Antibody substitutions at a helix and loop surface of ribosomal protein eL30

The surface this antibody Fv covers on large ribosomal subunit protein eL30 combines a loop carrying neighboring tyrosine and phenylalanine side chains with helices that mix alanines with polar and charged residues. All structures and outcomes here come from computational prediction, and none was measured at the bench.

Target sequence: MAPKTNKSADSINARLALVMKSGKYNIGYNSTLNSLRSGKSKLVIISSNCPPLKKSELEYYAMLSQTQVHHFSGTNRELGNACGKYFSICTLGITDAGDSDIIPSH

Starting antibody: VH: QVQLVQSGAEVKKPGASVKVSCKASGYTSTDYKMNWMRQAPGQGLEWMGWIRSGTGIATYADKFQGRVTFTLDTSISTAYMELSRLRSDDTAVYYCARLDLLDDPRGDYWGQGTLVTVSS VL: DVVMTQSPLSLPVTLGQPASISCRSSQSLEDEDGDSILHWYLQKPGQSPQLLIYLASNRASGVPDRFSGSGSGTDFTLKISRVEAEDVGVYYCMQLWYEPSTFGQGTKLEIK

Folding the sequences together gives this model.
């Protein structure tokens, strides 16, 4: 997966939709952090308006576990929508991409 | 300003199909979910599912799986709901709605409703 | 499916008096951030539903401040501090945390 600016929101949104349909994931800061600590996360998605302290902590544990971080260009409301939810998501931890190619080495 | 305008009332016979349209205007989101609900006369609201504009992926409530199809024509900003093998208990007002709060974080949008009458 | 149970189903109220509607969910609707993914709608006679309260306690745009929502998890309440004639209609709670999204049975508010 090539890095993208936020002008290609449809492509990242399509990949997220497939994760939500066929993959496994953790929604929210705490469950994603716990997944990072246990080594189960393959990719972490962080919204553009995630509180800086939470963002820094997620980045730190992702670095320790050698987990990729994708900085989503949209807000937590937009990330929630991209995941097919009616609530805001600041952090999504992907443990199994399923049919999605969102994780390039998978 | 977001506005959802639905097609007019329809009268159908049992066994037929109906296709209801929902034309959207005034929104800026390119990846949203269009929900469909229905309400039988004198009854409450029932969620039928949604179609996602950015991917074309649809989700159907189990009750309607196999009888309902959602489609979207993005070139004219119009969503469609087609319900087949109609029965008399499918008589209802059918609504399209945007519930994602993307274009208005303090409000959602509902179409005016389309009455479908299935006469035996 | 998550069952949403409203009480009462019929609510005759004297004009100018308060009203209260209860909604109970069969499962918690609270997310990790403490928000409950529950909305309240009013369907006035002959109209589409209109959003009154989103995320349990936030008034939608243009909704008078006599409407308030409270509760979290499984138990939610909609209150109208002083009922006006325009408040007549059917009130629904709706959960959007689980799929399928589900509605309560509705509470019909009437002026007696």
């Amino acid at each position: 997966m090539a890095p993208k600016t936020n002008k290609s929101a449809d492509s990242i949104n399509a990949r997220l939709a497939l994760v939500m349909k066929s993959g496994k994931y953790n929604i929210g800061y705490n469950s994603t952090l716990n997944s990072l600590r246990s080594g189960k996360s393959k990719l972490v998605i962080i919204s553009s308006n995630c509180p800086p302290l939470k963002k820094s902590e997620l980045e730190y544990y992702a670095m320790l576990s050698q987990t990729q971080v994708h900085h989503f260009s949209g807000t937590n409301r937009e990330l929630g929508n991209a995941c097919g939810k009616y609530f805001s998501i600041c952090t999504l931890g992907i443990t199994d991409a399923g049919d999605s190619d969102i994780i390039p080495s998978h | 300003q977001v506005q959802l305008v639905q097609s007019g009332a329809e009268v159908k016979k049992p066994g037929a199909s109906v296709k209801v349209s929902c034309k959207a205007s005034g929104y800026t989101s390119t990846d949203y979910k269009m929900n469909w609900m229905r309400q039988a006369p004198g009854q409450g609201l029932e969620w039928m599912g949604w179609i996602r504009s950015g991917t074309g992926i649809a989700t159907y409530a189990d009750k309607f799986q196999g009888r309902v199809t959602f489609t979207l024509d993005t070139s004219i900003s119009t969503a469609y709901m087609e319900l087949s093998r109609l029965r008399s208990d499918d008589t209802a007002v059918y609504y399209c709605a945007r519930l994602d709060l993307l274009d208005d974080p303090r409000g959602d949008y509902w179409g005016q409703g389309t009455l479908v009458t299935v006469s035996s | 499916d998550v069952v949403m149970t409203q009480s009462p189903l019929s609510l005759p109220v004297t004009l100018g008096q308060p009203a209260s509607i209860s909604c109970r969910s069969s499962q918690s609707l609270e997310d990790e951030d403490g928000d409950s993914i529950l909305h309240w709608y009013l369907q006035k006679p002959g109209q589409s539903p209109q959003l009154l309260i989103y995320l349990a306690s936030n008034r939608a745009s243009g909704v008078p401040d006599r409407f308030s929502g409270s509760g979290s998890g499984t138990d939610f309440t909609l209150k109208i501090s002083r009922v006006e004639a325009e408040d007549v209609g059917v009130y629904y709670c709706m959960q959007l945390w689980y799929e399928p999204s589900t509605f309560g049975q509705g509470t019909k508010l009437e002026i007696k």

Numbering runs sequentially along each chain, with no antibody numbering scheme. Each design is made from and compared with the parent, meaning the best design so far.

Against the target, the design with heavy-chain N35P/L99E and light-chain E32D is predicted to perform far worse than the parent. In the parent, heavy-chain N35 hydrogen bonds to target Y86 and heavy-chain L99 rests against it, while light-chain E32 bonds to the backbone of target Y29 and N30. The variant has no reliable modelled placement. Losing an amide, putting a charge beside an aromatic ring and shortening an acidic side chain could each contribute.

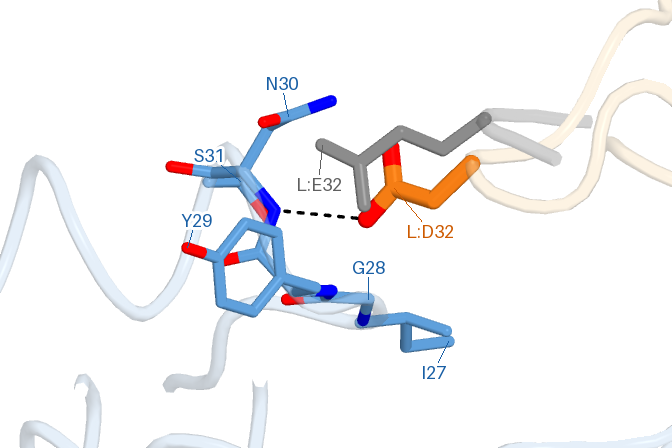
Light-chain E32D, with the old side chain gray, the new one orange and target residues including G28, Y29 and N30 blue. Here and below, any dashes link polar atoms that lie close in one sampled model; the text counts only contacts that most of the models share.

The design bearing heavy-chain K33Y is expected to stick far less well than the parent. The lysine lies against target G84 and Y86, whereas the tyrosine's contacts are uncertain. A broad, rigid ring may fit poorly where a slender, flexible side chain follows the target loop.

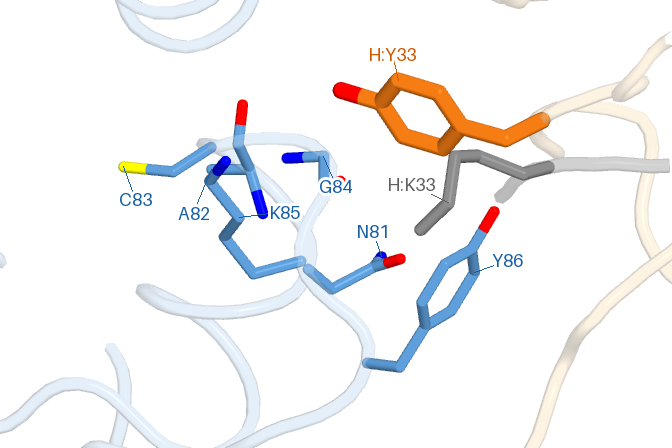
Heavy-chain K33Y beside target residues N81 through Y86.

With heavy-chain D31N, the complex is predicted to form less readily. The aspartate, in CDR-H1, hydrogen bonds to target N13 and, through its backbone, to target N81. The variant cannot be placed confidently, but asparagine is nearly the same size, which points to charge or hydrogen bonding as the relevant difference.

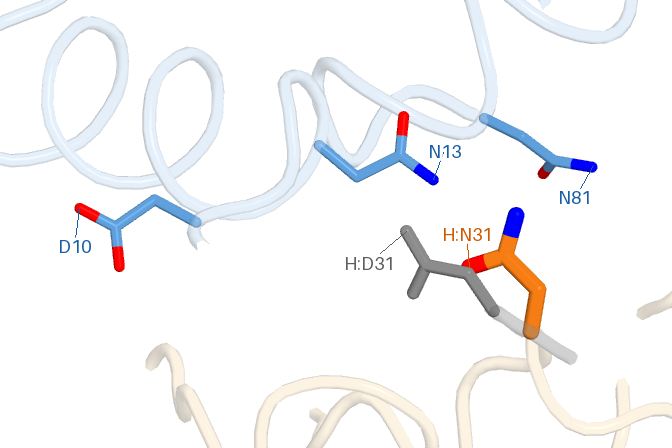
Heavy-chain D31N with target D10, N13 and N81.

Given light-chain L96V, the antibody is expected to bind less strongly. This CDR-L3 leucine touches target Y86. Valine is also hydrophobic but shorter, so it may fail to reach the ring, although there is no dependable structure to confirm that.

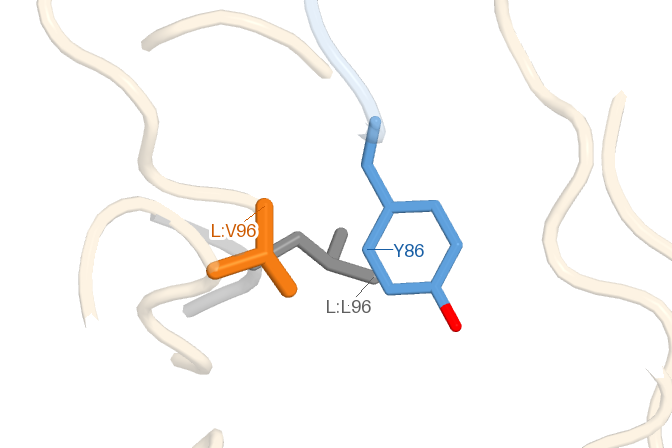
Light-chain L96V next to target Y86.

The design combining heavy-chain D31Y/D100V with light-chain E32H performs far worse than the parent in the prediction. It replaces heavy-chain D31, which bonds to target N13, heavy-chain D100, which only grazes target N81, and light-chain E32, which bonds to the backbone of target Y29 and N30. Removing these acids may cost hydrogen bonds and charge complementarity, but the new arrangement is uncertain and the effects cannot be separated.

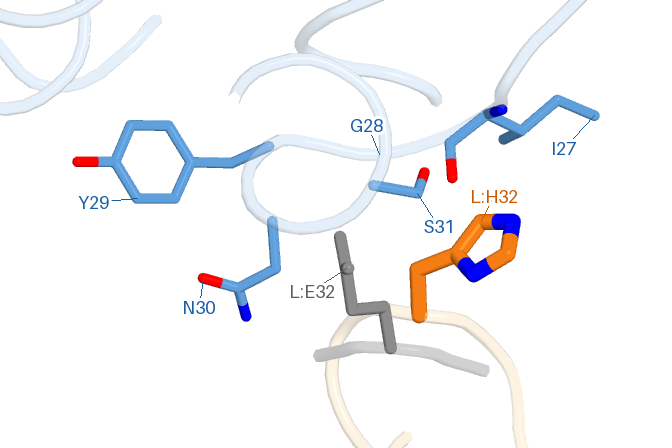
Light-chain E32H, laid onto the parent's pose, near target G28, Y29 and N30.

An antibody bearing heavy-chain T30N/L102T and light-chain L96V is predicted to hold the target less well than the parent. Heavy-chain T30 has no consistent contact, while heavy-chain L102 leans on target R77 and N81. The variant's contacts are unresolved. Since light-chain L96V is unfavorable alone, this says little about the heavy-chain pair.

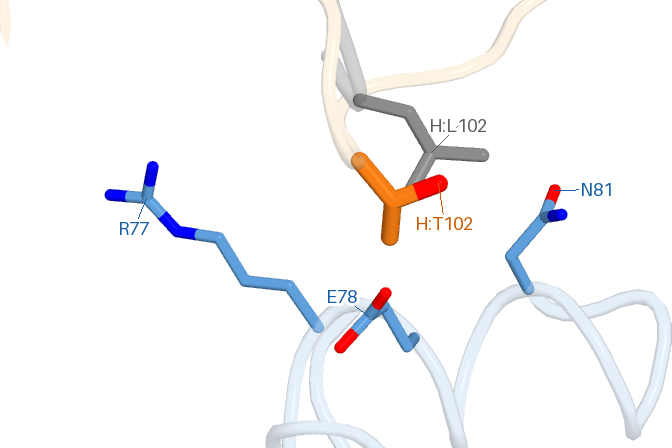
Heavy-chain L102T with target R77, E78 and N81.

After light-chain I37Y, the modelled complex forms less readily. The isoleucine, in CDR-L1, sits against target F87. Tyrosine might crowd that ring, though the variant's position is too uncertain to show a clash.

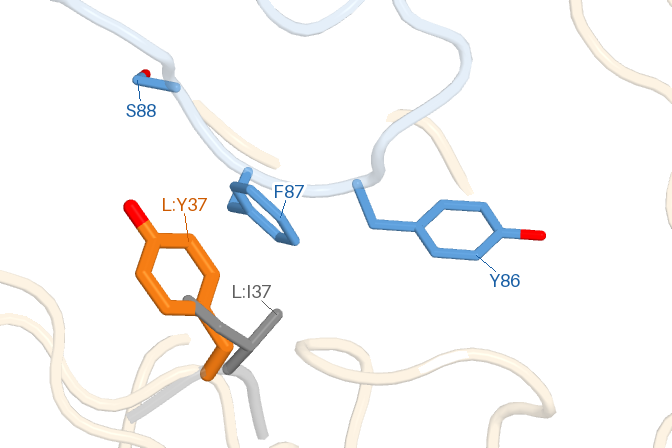
Light-chain I37Y beside target Y86, F87 and S88.

If the parent takes heavy-chain K33P, it is predicted to bind much less strongly. Proline lacks the reach that lysine uses to meet target G84 and Y86, and it also removes a backbone NH and restricts the chain's shape. Any of these could matter, and no trustworthy pose distinguishes them. The starting antibody remains the parent.

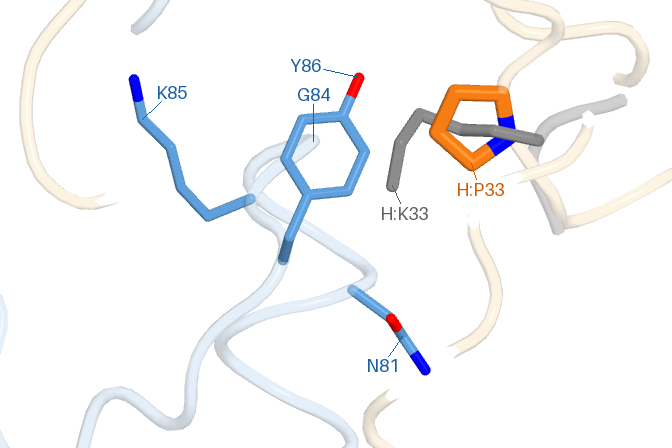
Heavy-chain K33P with target N81, G84, K85 and Y86.

Against the target, the light-chain S101H design is predicted to perform better than the parent. The serine in CDR-L3 has no lasting contact, whereas histidine reaches target Y86. Elsewhere, light-chain D33 gains a hydrogen bond to target N76. The larger ring plausibly helps enclose the target tyrosine, and this design becomes the parent.

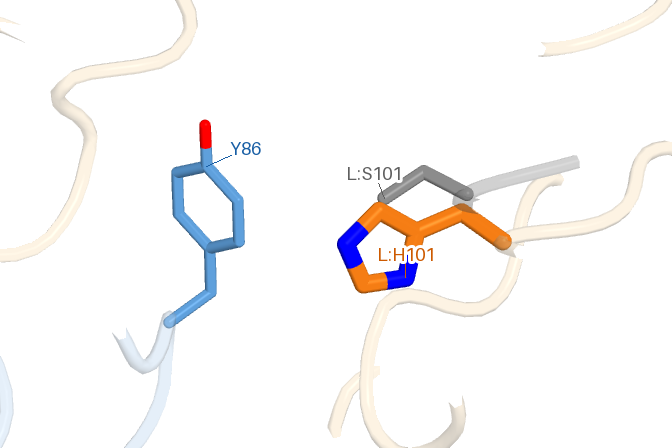
Light-chain S101H next to target Y86.

The design bearing heavy-chain L102Y is expected to stick about as well as the parent. In the current parent, this CDR-H3 leucine contacts target Y86 and F87. Tyrosine keeps those contacts and adds packing and a backbone hydrogen bond with target R77. The contacts do not explain why no gain follows, and leucine stays.

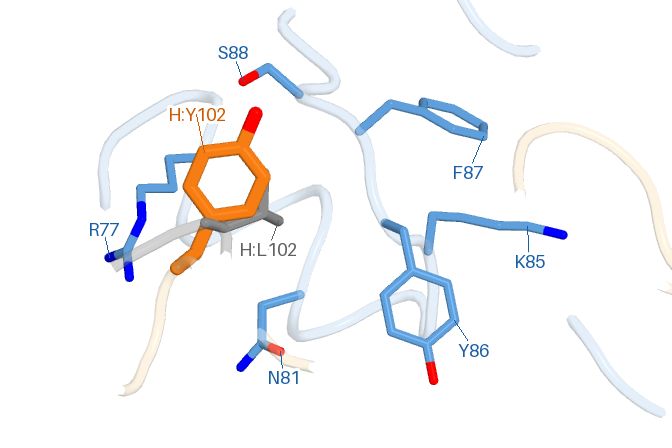
Heavy-chain L102Y among target R77, N81, Y86 and F87.

With heavy-chain R52E/L102I and light-chain I37V, the complex is predicted to form less readily. Heavy-chain R52 hydrogen bonds to the backbone of target N81 and A82, while its replacement merely brushes target A17. Heavy-chain residue 102 shifts from target Y86 and F87 to R77 and N81, light-chain V37 touches target Y86 as well as F87, and heavy-chain K33 loses a bond to the backbone of target G84. Glutamate cannot donate hydrogen bonds to carbonyls as arginine does, making it a reasonable suspect, but it is not tested alone.

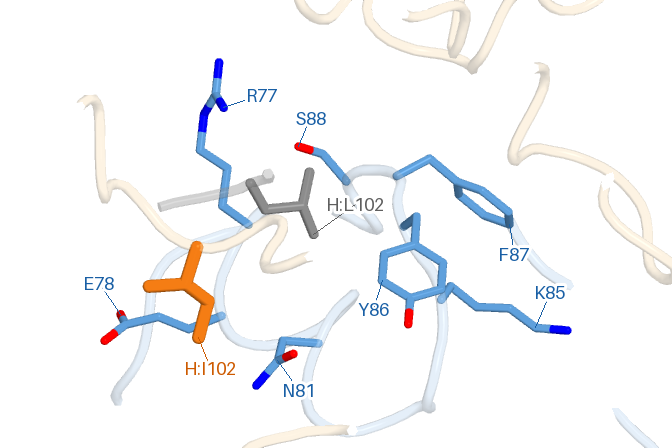
Heavy-chain L102I with target R77, N81, Y86 and F87.

If light-chain I37Y is made in the parent carrying light-chain H101, predicted binding is much weaker. The isoleucine still meets target F87, and the tyrosine variant again has no reliable placement. A loss in both backgrounds suggests that this spot suits a compact side chain.

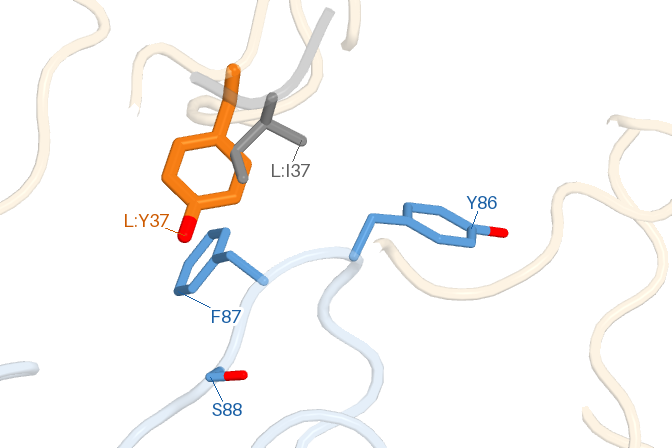
Light-chain I37Y with target Y86, F87 and S88.

The heavy-chain L99T design is computed to perform far worse than the parent. Leucine offers target Y86 a nonpolar surface from CDR-H3. The shorter, more polar threonine probably covers that ring poorly, although its contacts cannot be established.

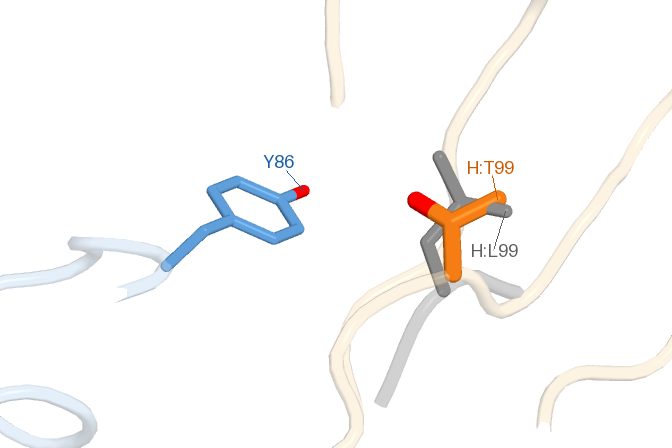
Heavy-chain L99T beside target Y86.

The antibody bearing heavy-chain D103L is predicted to stick far better than the parent. The aspartate makes no persistent contact, but leucine lies along target R77, E78 and N81 on a helix. Polar side chains have carbon stems that a leucine can cover, and removing a negative charge near target E78 may also help. This becomes the parent, with light-chain S101H retained.

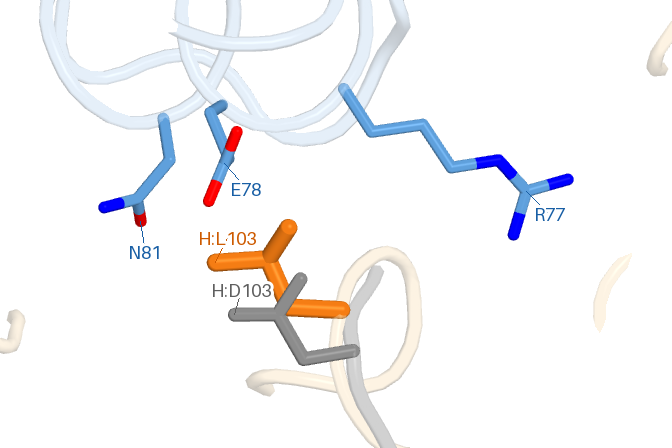
Heavy-chain D103L with target R77, E78 and N81.

Upon heavy-chain T28D, the modelled complex forms about as readily as before. Neither residue engages the target consistently, which fits a CDR-H1 position outside the interface. The substitution is not carried forward.

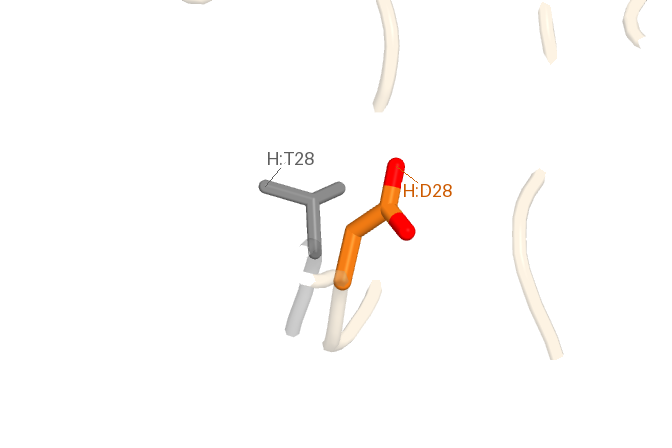
Heavy-chain T28D, with no target residue close enough to draw.

Given heavy-chain K33R/R106N and light-chain W97M, the antibody is expected to bind more strongly. Heavy-chain R33 keeps lysine's contacts with target G84 and Y86, including the bond to the G84 backbone. It also lies against target K85 and adds hydrogen bonds to that residue's backbone and to target N81. Heavy-chain residue 106 has no regular contact either way, light-chain M97 meets target F87 as the tryptophan does, and light-chain E32 gains a bond to the backbone of target C90. Arginine offers lysine's reach and charge with more hydrogen bond donors, an explanation consistent with the losses for tyrosine and proline. Still, no substitution is isolated here, and all three are kept.

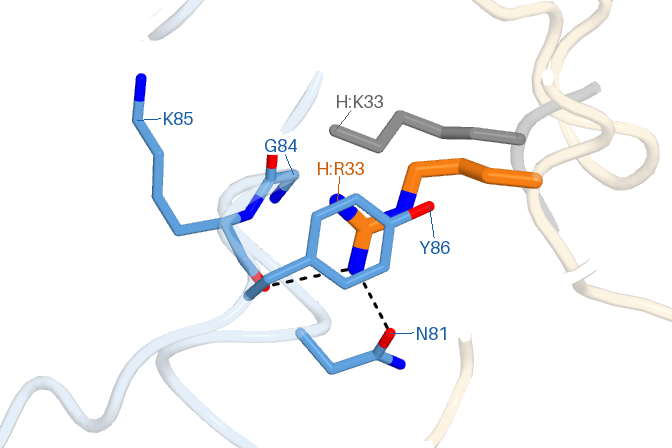
Heavy-chain K33R with target N81, G84, K85 and Y86.

That design is the best of the series and ranks far above the start in predicted binding, with a confidently modelled interface. It carries heavy-chain K33R/D103L/R106N and light-chain W97M/S101H.

Final antibody: VH: QVQLVQSGAEVKKPGASVKVSCKASGYTSTDYRMNWMRQAPGQGLEWMGWIRSGTGIATYADKFQGRVTFTLDTSISTAYMELSRLRSDDTAVYYCARLDLLLDPNGDYWGQGTLVTVSS VL: DVVMTQSPLSLPVTLGQPASISCRSSQSLEDEDGDSILHWYLQKPGQSPQLLIYLASNRASGVPDRFSGSGSGTDFTLKISRVEAEDVGVYYCMQLMYEPHTFGQGTKLEIK

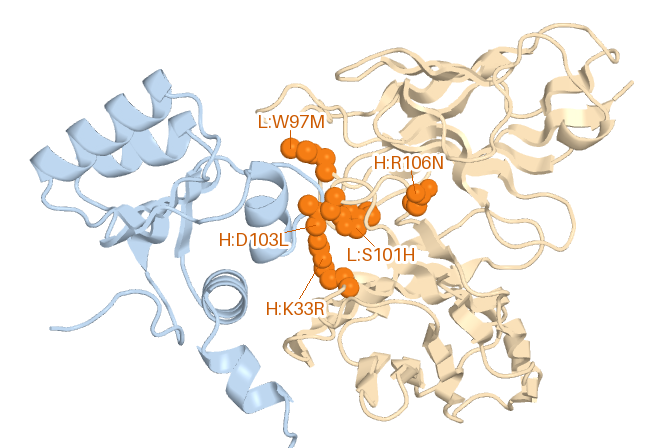
The whole final complex, with the target pale blue, the antibody pale orange and side chains that differ from the start as orange spheres.

The predictions favor a binder that closely surrounds target Y86 and F87. Around the tyrosine, that means leucines at heavy-chain 99 and light-chain 96, histidine at light-chain 101 and a hydrogen bonding asparagine at heavy-chain 35. Around the phenylalanine, it means a compact hydrophobic residue at light-chain 37 and a nonpolar one at light-chain 97. Along the helix bearing target R77, E78 and N81, leucine is strongly favored over aspartate at heavy-chain 103, while heavy-chain 102 accepts leucine or tyrosine.

Beside that core, the favored design uses long, positive donors at heavy-chain 33 and 52 to meet the target backbone. Its acidic CDR-L1 supplies further polar contacts: light-chain D31 and D33 bond to target S88, light-chain E32 bonds to the target backbone, and light-chain D35 forms a salt bridge with target R77, though none of these acids is varied alone. The predictions argue against shortening the leucines at target Y86, placing tyrosine at light-chain 37, placing tyrosine or proline at heavy-chain 33, and exchanging heavy-chain D31 for its neutral amide.